Scientist: The surface this binder covers on its target, a DJ-1/PfpI family protein from Alphaproteobacteria, combines an exposed strand, a neighbouring helix and a loop rich in positive charge. Everything we discuss, structures and binding alike, comes from a structure prediction model and not from any assay, so whether any of these designs really binds is unknown. The binder is a 72-residue minibinder, and these are the two chains.

Target sequence: MNRFARKRQPIIGRVAAITAQNFNADEFVRATRPLEQKGFSVSVVSNTSGMLTGRTEAGQDVNFVPASTIGDMEFDGYCALILPGNSHGMGESTQTAIEKFLSDGKPIIAMMGDVPMLAEAANSPDVSDAGVAISMNGKVFAARGESDSEEAIEVFAQVLAA

Starting design: MIRRIYRNGVIVEVDLADVDIEKDAVIVYDYRNEVSVIIYEDGDVKAIDEELGEEIELDELEEYDIRVYDLN

Structure prediction before any mutation:
Amino acid sequence: MNRFARKRQPIIGRVAAITAQNFNADEFVRATRPLEQKGFSVSVVSNTSGMLTGRTEAGQDVNFVPASTIGDMEFDGYCALILPGNSHGMGESTQTAIEKFLSDGKPIIAMMGDVPMLAEAANSPDVSDAGVAISMNGKVFAARGESDSEEAIEVFAQVLAA
Amino acid sequence: MIRRIYRNGVIVEVDLADVDIEKDAVIVYDYRNEVSVIIYEDGDVKAIDEELGEEIELDELEEYDIRVYDLN
């Protein structure tokens, strides 16, 4: 039987992941695993500092405990922002965070259902290849389809690690 | 019903638990077995037998139907 195995990797940077109630836990894992495999720490931020309840695709409940609210996050401590699929319900605070990351020159990626939140911020498609749109001098990434999400997050992670 | 409590890459899976969220830690307390699993802000995990007041090994938690694992 598999016992707890703790990953002991040096953290090369922190990424904020905006996650709302009723999140898809498997979608979150798919969006964040490549970052963690490259040595980034991913912290959940939300409208609340209390527990979020979401589900796996198999229907199992999962509770996420955010590191902070979006409004209280320490922006200087994060090198990037990820919208992993279910953050659009927090539009005003998320939009403020997007604007802050962009003004600080930090890259942002949105996955699937969160892509519309970047439409105003991105506004200029520089590159659209394999379902990944990159804009604003390589700072804004959008993954439009599930089949493209793995490539998009891998490209994003490579840019962060460079 | 089984609860899955996630913080900073770590999942604690437990059937009967109270969850207390503090500034520096999340405490998952299994009141049936009187065991606490503590997830610290940095992702470190500790388990305490509250009846004895002693730290217990994480691999002993499966004896209580409590699992602690990485999300990845």

What holds the starting design in place, as modelled?

Colleague: Mostly its first strand. Binder residues Arg4 and Tyr6 pair backbone to backbone with the target's Asn63 and Val65, and the Tyr6 ring lies against the target's Phe28 and Phe64. At the other end of the chain, binder Leu71 rests on the target's Phe28 and Val29, while Asn72 reaches Glu36. Binder Asp44 forms a salt bridge with the target's Arg6, and Leu58 touches the target's Phe4.

Scientist: The first candidate is Leu71Ala, in the loop near the binder's C-terminus. How does it do?

Colleague: It is expected to hurt, so the starting design remains the current lead. Leu71 covers the target's Phe28 and Val29, and with alanine the model no longer places the binder reliably. Probably alanine is too small to cover that greasy patch.

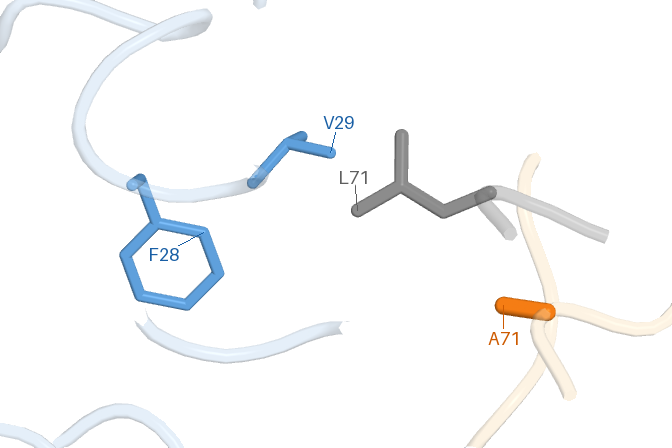
Close-up of Leu71Ala beside the target's Phe28 and Val29, with the old side chain in gray, the new one in orange and the target in blue. Dashes in these pictures mark polar contacts in a single prediction; a bond that most other predictions lack is treated as absent in the text.

Scientist: Next to it, at the end of the last strand, is Asp70. What does Asp70Gln do?

Colleague: Computed binding goes down, and the lead stays as it was. Asp70 only grazes the target's Arg6 and Lys7, yet the glutamine version has no dependable placement. A likely reason is charge: glutamine is neutral, and the target is positive here.

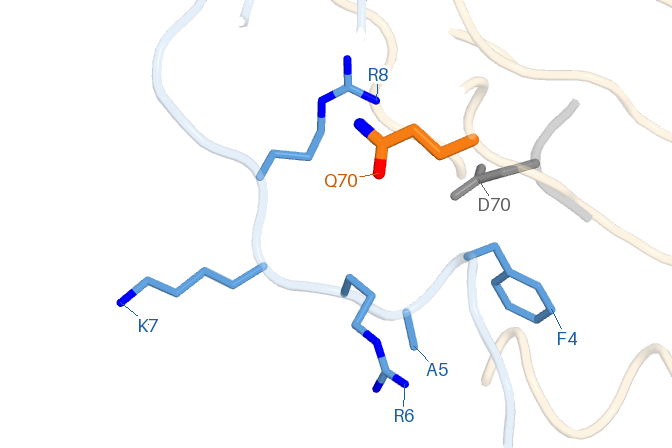
Close-up of Asp70Gln with the target's Phe4, Ala5, Arg6, Lys7 and Arg8.

Scientist: Asp42 sits in a loop facing the same charged stretch. What about Asp42Asn?

Colleague: Computed binding hardly moves, and the substitution is not carried forward. Asp42 makes only a light touch on the target's Arg6, and Asn42 makes an equally light one on Arg8. With so little contact on either side, a small effect is perhaps unsurprising.

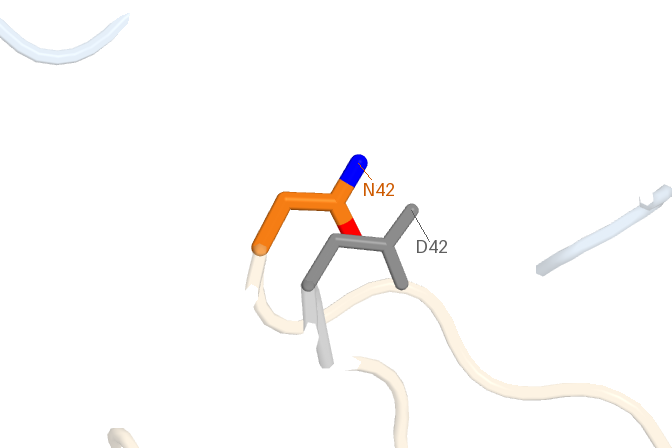
Close-up of Asp42Asn, with no target residue close enough to be drawn.

Scientist: Now a pair, Arg7Tyr/Glu57Pro. Position 7 is on the first strand and position 57 is in the loop before the helix.

Colleague: No clear change is predicted, so the lead is still the starting design. Tyr7 lies against the target's Val65 just as Arg7 did, and position 57 has no lasting contact before or after. The pair can't tell us whether two small effects cancel.

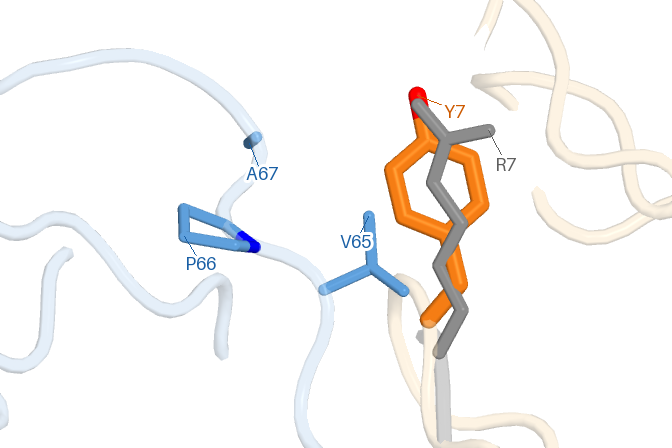
Close-up of Arg7Tyr with the target's Val65, Pro66 and Ala67.

Scientist: Back to the C-terminal loop, with a milder trim: Leu71Val.

Colleague: A predicted loss again, and the lead is unchanged. The contact at stake is the same one, Leu71 on the target's Phe28 and Val29, and the valine version also lacks a trustworthy placement. Valine is greasy but smaller than leucine, so side-chain size seems to matter here as well as greasiness.

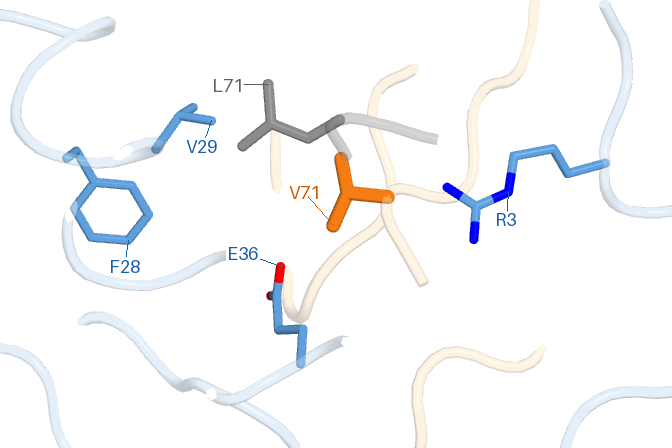
Close-up of Leu71Val with the target's Arg3, Phe28, Val29 and Glu36.

Scientist: Arg4 is on the first strand, in the middle of the strand pairing. How does Arg4Met fare?

Colleague: It is expected to hurt, and it is dropped. Arg4 lies along the target's Gln60 and Val62 while its backbone bonds to Asn63. With methionine, the model finds no pose it can stand behind. Methionine can still cover a greasy neighbour, but it lacks arginine's charge and polarity, which probably suit Gln60 better.

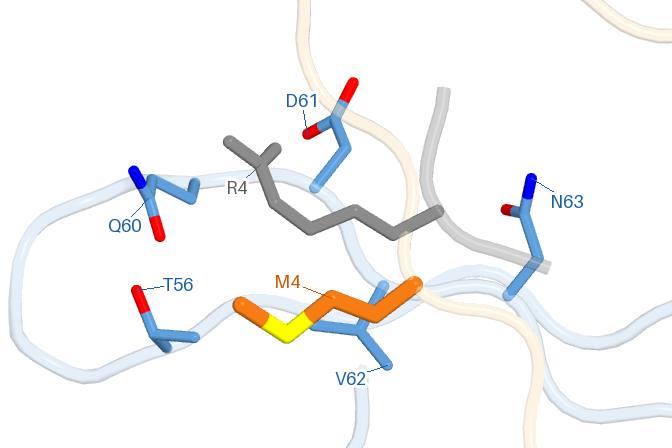
Close-up of Arg4Met with the target's Thr56, Gln60, Asp61, Val62 and Asn63.

Scientist: Another pair, Tyr31Lys/Glu57Pro. Position 31 is in a loop, and the proline at 57 is one we've met before.

Colleague: Computed binding goes up, and both substitutions are carried into a new current lead. Position 31 has no steady contact with the target in either version. Pro57 now rests on the target's Arg3 and Phe4. Nearby, binder Leu58 gains a backbone hydrogen bond with Arg3, and binder Glu60 a salt bridge with it. A nonpolar proline plausibly suits Phe4, but the credit can't be divided between the two changes.

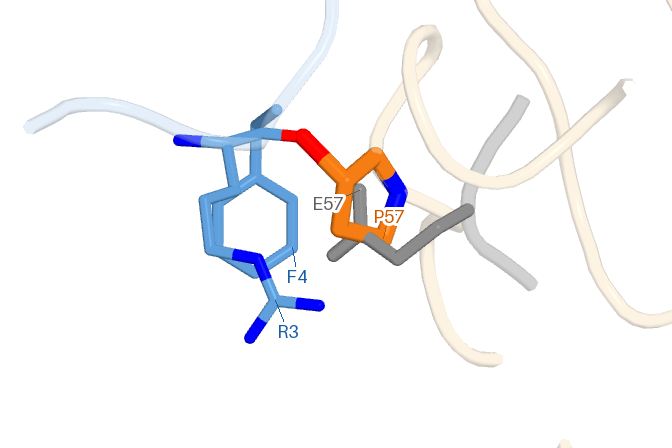
Close-up of Glu57Pro with the target's Arg3 and Phe4.

Scientist: On that new lead, what happens with Tyr6Leu/Asn72Leu, one on the first strand and one at the very last residue?

Colleague: A large predicted loss, so the lead holds. Tyr6 stacks on the target's Phe28 and Phe64 and pairs through its backbone with Asn63 and Val65, while Asn72 sits against Glu36. With both leucines in, neither contact can be placed with confidence. Losing an aromatic ring between two phenylalanines may be part of it, though the two changes aren't separated.

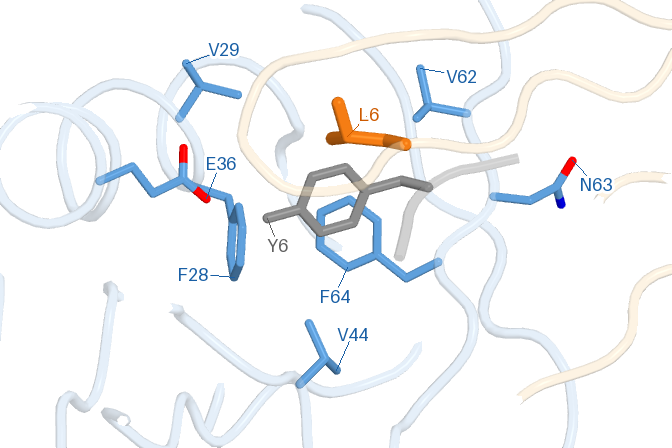
Close-up of Tyr6Leu with the target's Phe28, Val29, Glu36, Val44, Val62, Asn63 and Phe64.

Scientist: Arg3Glu/Asp42Val changes the start of the first strand and the loop at 42 together. And that?

Colleague: Computed binding goes down sharply, and neither change is kept. Binder Arg3 only brushes the target's Met51 and Asn63, and Asp42 bonds through its backbone to the target's Arg8. The variant has no reliable pose. Those modest contacts don't explain so large a drop, and nothing shows which substitution is responsible.

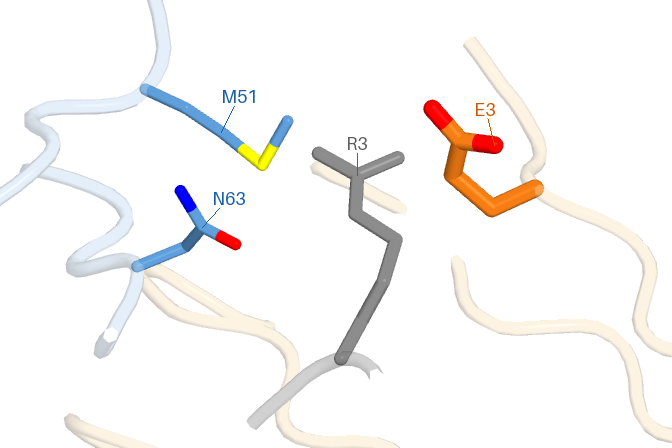
Close-up of Arg3Glu, laid onto the earlier design's pose, with the target's Met51 and Asn63.

Scientist: Asn8 is in the loop just after the first strand. What does Asn8Glu do?

Colleague: It is expected to help, by a wide margin, and it joins Tyr31Lys and Glu57Pro in the current lead. Asn8 already has a hydrogen bond to the target's Ser43. Glu8 keeps that bond and also lies against the serine. The binder shifts, giving up Tyr6 on Phe28, Glu55 on Phe4 and Pro57 on Arg3, so the gain comes despite some lost contacts. The new negative charge, close to the target's Arg14, is a plausible reason.

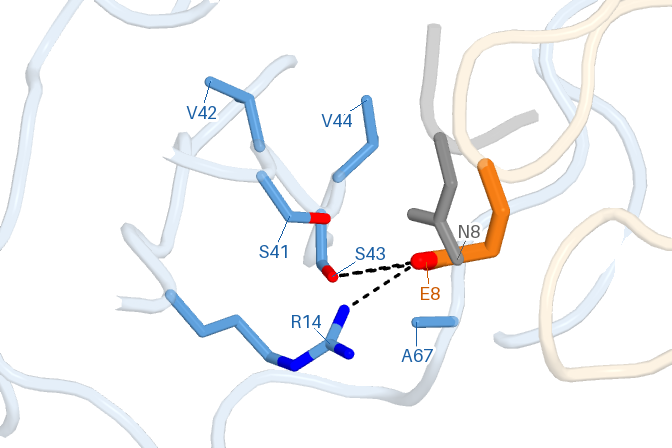
Close-up of Asn8Glu with the target's Arg14, Ser41, Val42, Ser43, Val44 and Ala67.

Scientist: From that lead, Asp44Ser/Lys46Arg changes two residues on the sixth strand.

Colleague: A predicted gain, and both go into the lead. In the pose before this change, neither residue holds the target steadily; the starting model's salt bridge from Asp44 is already gone. Afterwards Ser44 lightly touches the target's Arg6 and Lys7, and Arg46 settles on Ala5. The binder moves again: Val45 between them now pairs with Arg6 through the backbone and rests on it, and Glu55 regains Phe4. This pair alone doesn't say which change matters more.

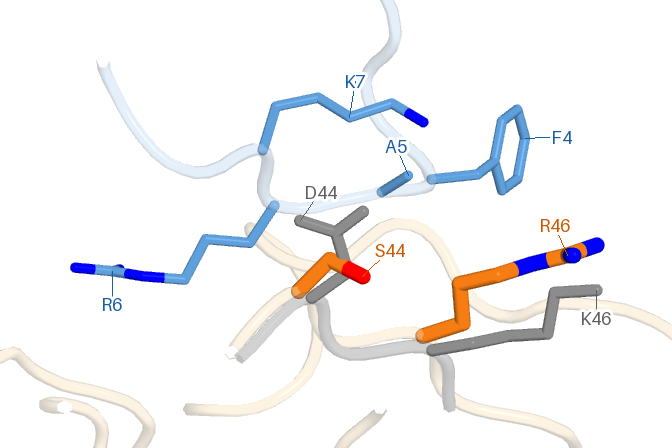
Close-up of Lys46Arg and Asp44Ser with the target's Phe4, Ala5, Arg6 and Lys7.

Scientist: Val26Trp/Leu58Glu puts a large ring on the fourth strand and a charge on the helix. What is the prediction?

Colleague: A severe loss, so the lead stands. Trp26 still lies on the target's Val65, as Val26 did. Leu58 has more to lose: it covers the target's Phe4, Ala5 and Arg6 and bonds to Arg3 through the backbone, whereas Glu58 merely grazes Arg3. The pose shifts, and Glu8 lets go of Ser43. A charged side chain is probably a poor replacement for leucine beside Phe4, but the tryptophan may contribute too.

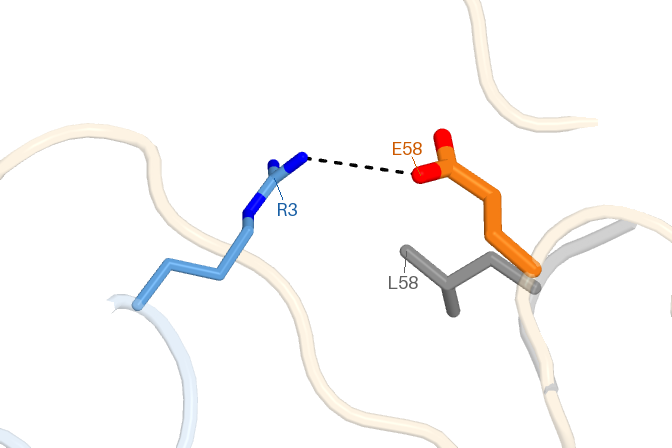
Close-up of Leu58Glu, with the old binder laid onto the new pose, and the target's Arg3.

Scientist: Arg46Lys is a single change that restores the earlier residue at 46 and leaves Ser44 in place. How does that compare?

Colleague: Computed binding goes down, so Arg46 stays. Lys46 loses the contact with the target's Ala5, and with it go Val45's hold on Arg6 and Glu55's on Phe4. This isolates position 46: with Ser44 present, arginine is favored over lysine. Both are positively charged, so arginine's larger head group is the likelier reason.

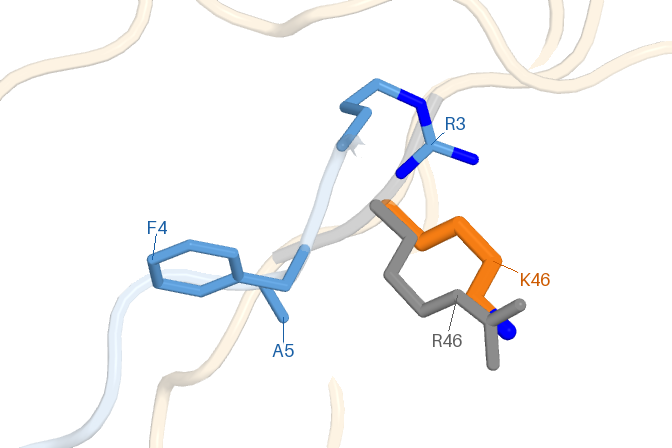
Close-up of Arg46Lys with the target's Arg3, Phe4 and Ala5.

Scientist: Tyr6Leu returns with a different partner, as Tyr6Leu/Glu60Ala. Glu60 is on the helix.

Colleague: It is expected to hurt badly, and the lead is unchanged. Leu6 keeps the backbone pairing with the target's Asn63 and Val65 and still touches Phe64, so the contacts don't show what the leucine costs. Ala60 has no charge with which to hold Arg3, and Glu60's salt bridge disappears. So do Asp59's salt bridge to Arg3, Arg46's contact with Ala5 and Pro57's with Phe4. The blame remains shared.

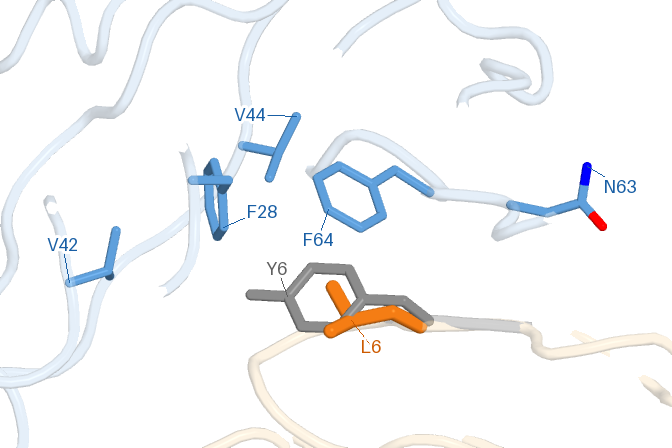
Close-up of Tyr6Leu with the target's Phe28, Val42, Val44, Asn63 and Phe64.

Scientist: Ala47Ser is a small change on the sixth strand, next to Arg46. What does it do?

Colleague: It brings a large predicted loss, and it is set aside. Ala47 only skims the target's Phe4, and the serine version has no pose worth trusting. The contacts don't explain a drop this big.

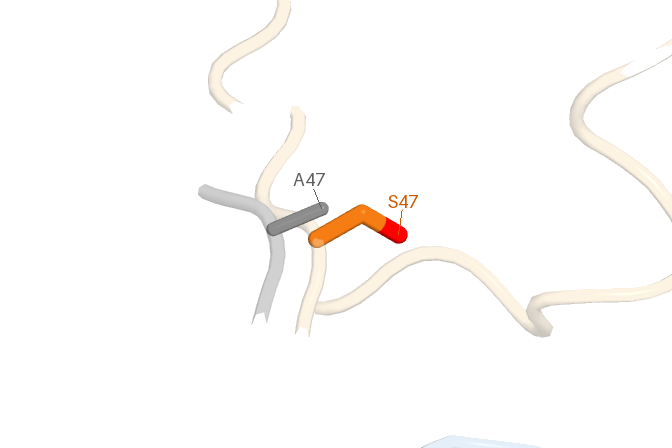
Close-up of Ala47Ser, with no target residue close enough to be drawn.

Scientist: Last, Asp59Tyr/Asp70Glu, on the helix and the final strand.

Colleague: Computed binding goes down, and neither is adopted. Asp59 forms a salt bridge with the target's Arg3, and Asp70 one with Arg6; Tyr59 and Glu70 hold nothing steadily. Val45 and Arg46 also lose their contacts. Tyrosine lacks the charge to answer Arg3. Glutamate keeps its charge, so its extra length may be what doesn't suit position 70, though the pair leaves that open.

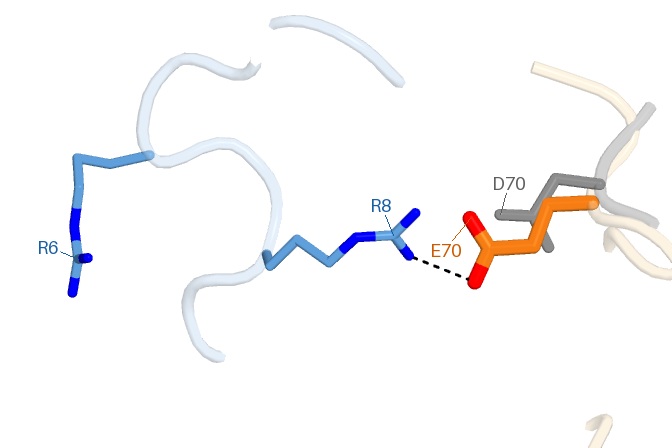
Close-up of Asp70Glu with the target's Arg6 and Arg8.

Scientist: So which design finishes on top?

Colleague: The lead set by Asp44Ser/Lys46Arg. It carries Asn8Glu, Tyr31Lys, Asp44Ser, Lys46Arg and Glu57Pro, and its computed binding is far better than the starting design's. Its modelled interface is confident, and in it Glu8 forms a salt bridge with the target's Arg14 as well as bonding to Ser43.

Final design: MIRRIYREGVIVEVDLADVDIEKDAVIVYDKRNEVSVIIYEDGSVRAIDEELGEEIPLDELEEYDIRVYDLN

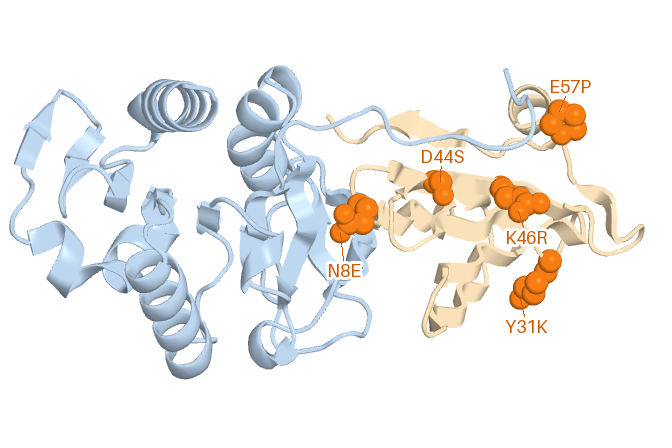
The whole final complex, with the target in pale blue, the binder in pale orange and the side chains that differ from the start as orange spheres.

Scientist: What does this target want from a binder, then?

Colleague: The predictions favor a first strand that pairs with the target's strand around Asn63 and Val65, with arginine at position 4. Tyrosine looks best kept at 6, since leucine came with large losses twice, though never alone. Position 8 wants a negative charge near Ser43 and Arg14, the clearest single gain.

The target's positive loop favors acids opposite it: Asp70 facing Arg6, and probably Asp59 and Glu60 facing Arg3, though those two were only changed alongside other residues. Position 46 wants arginine rather than lysine. Leu71 needs its full size over Phe28 and Val29, since both alanine and valine are expected to hurt.

As for what to avoid, a charge at Leu58 looks risky beside Phe4, and Ala47 is best left alone, even without a clear reason. Asparagine is tolerated at 42. Pro57 is less certain: it made no clear difference alongside Arg7Tyr and came with a gain alongside Tyr31Lys.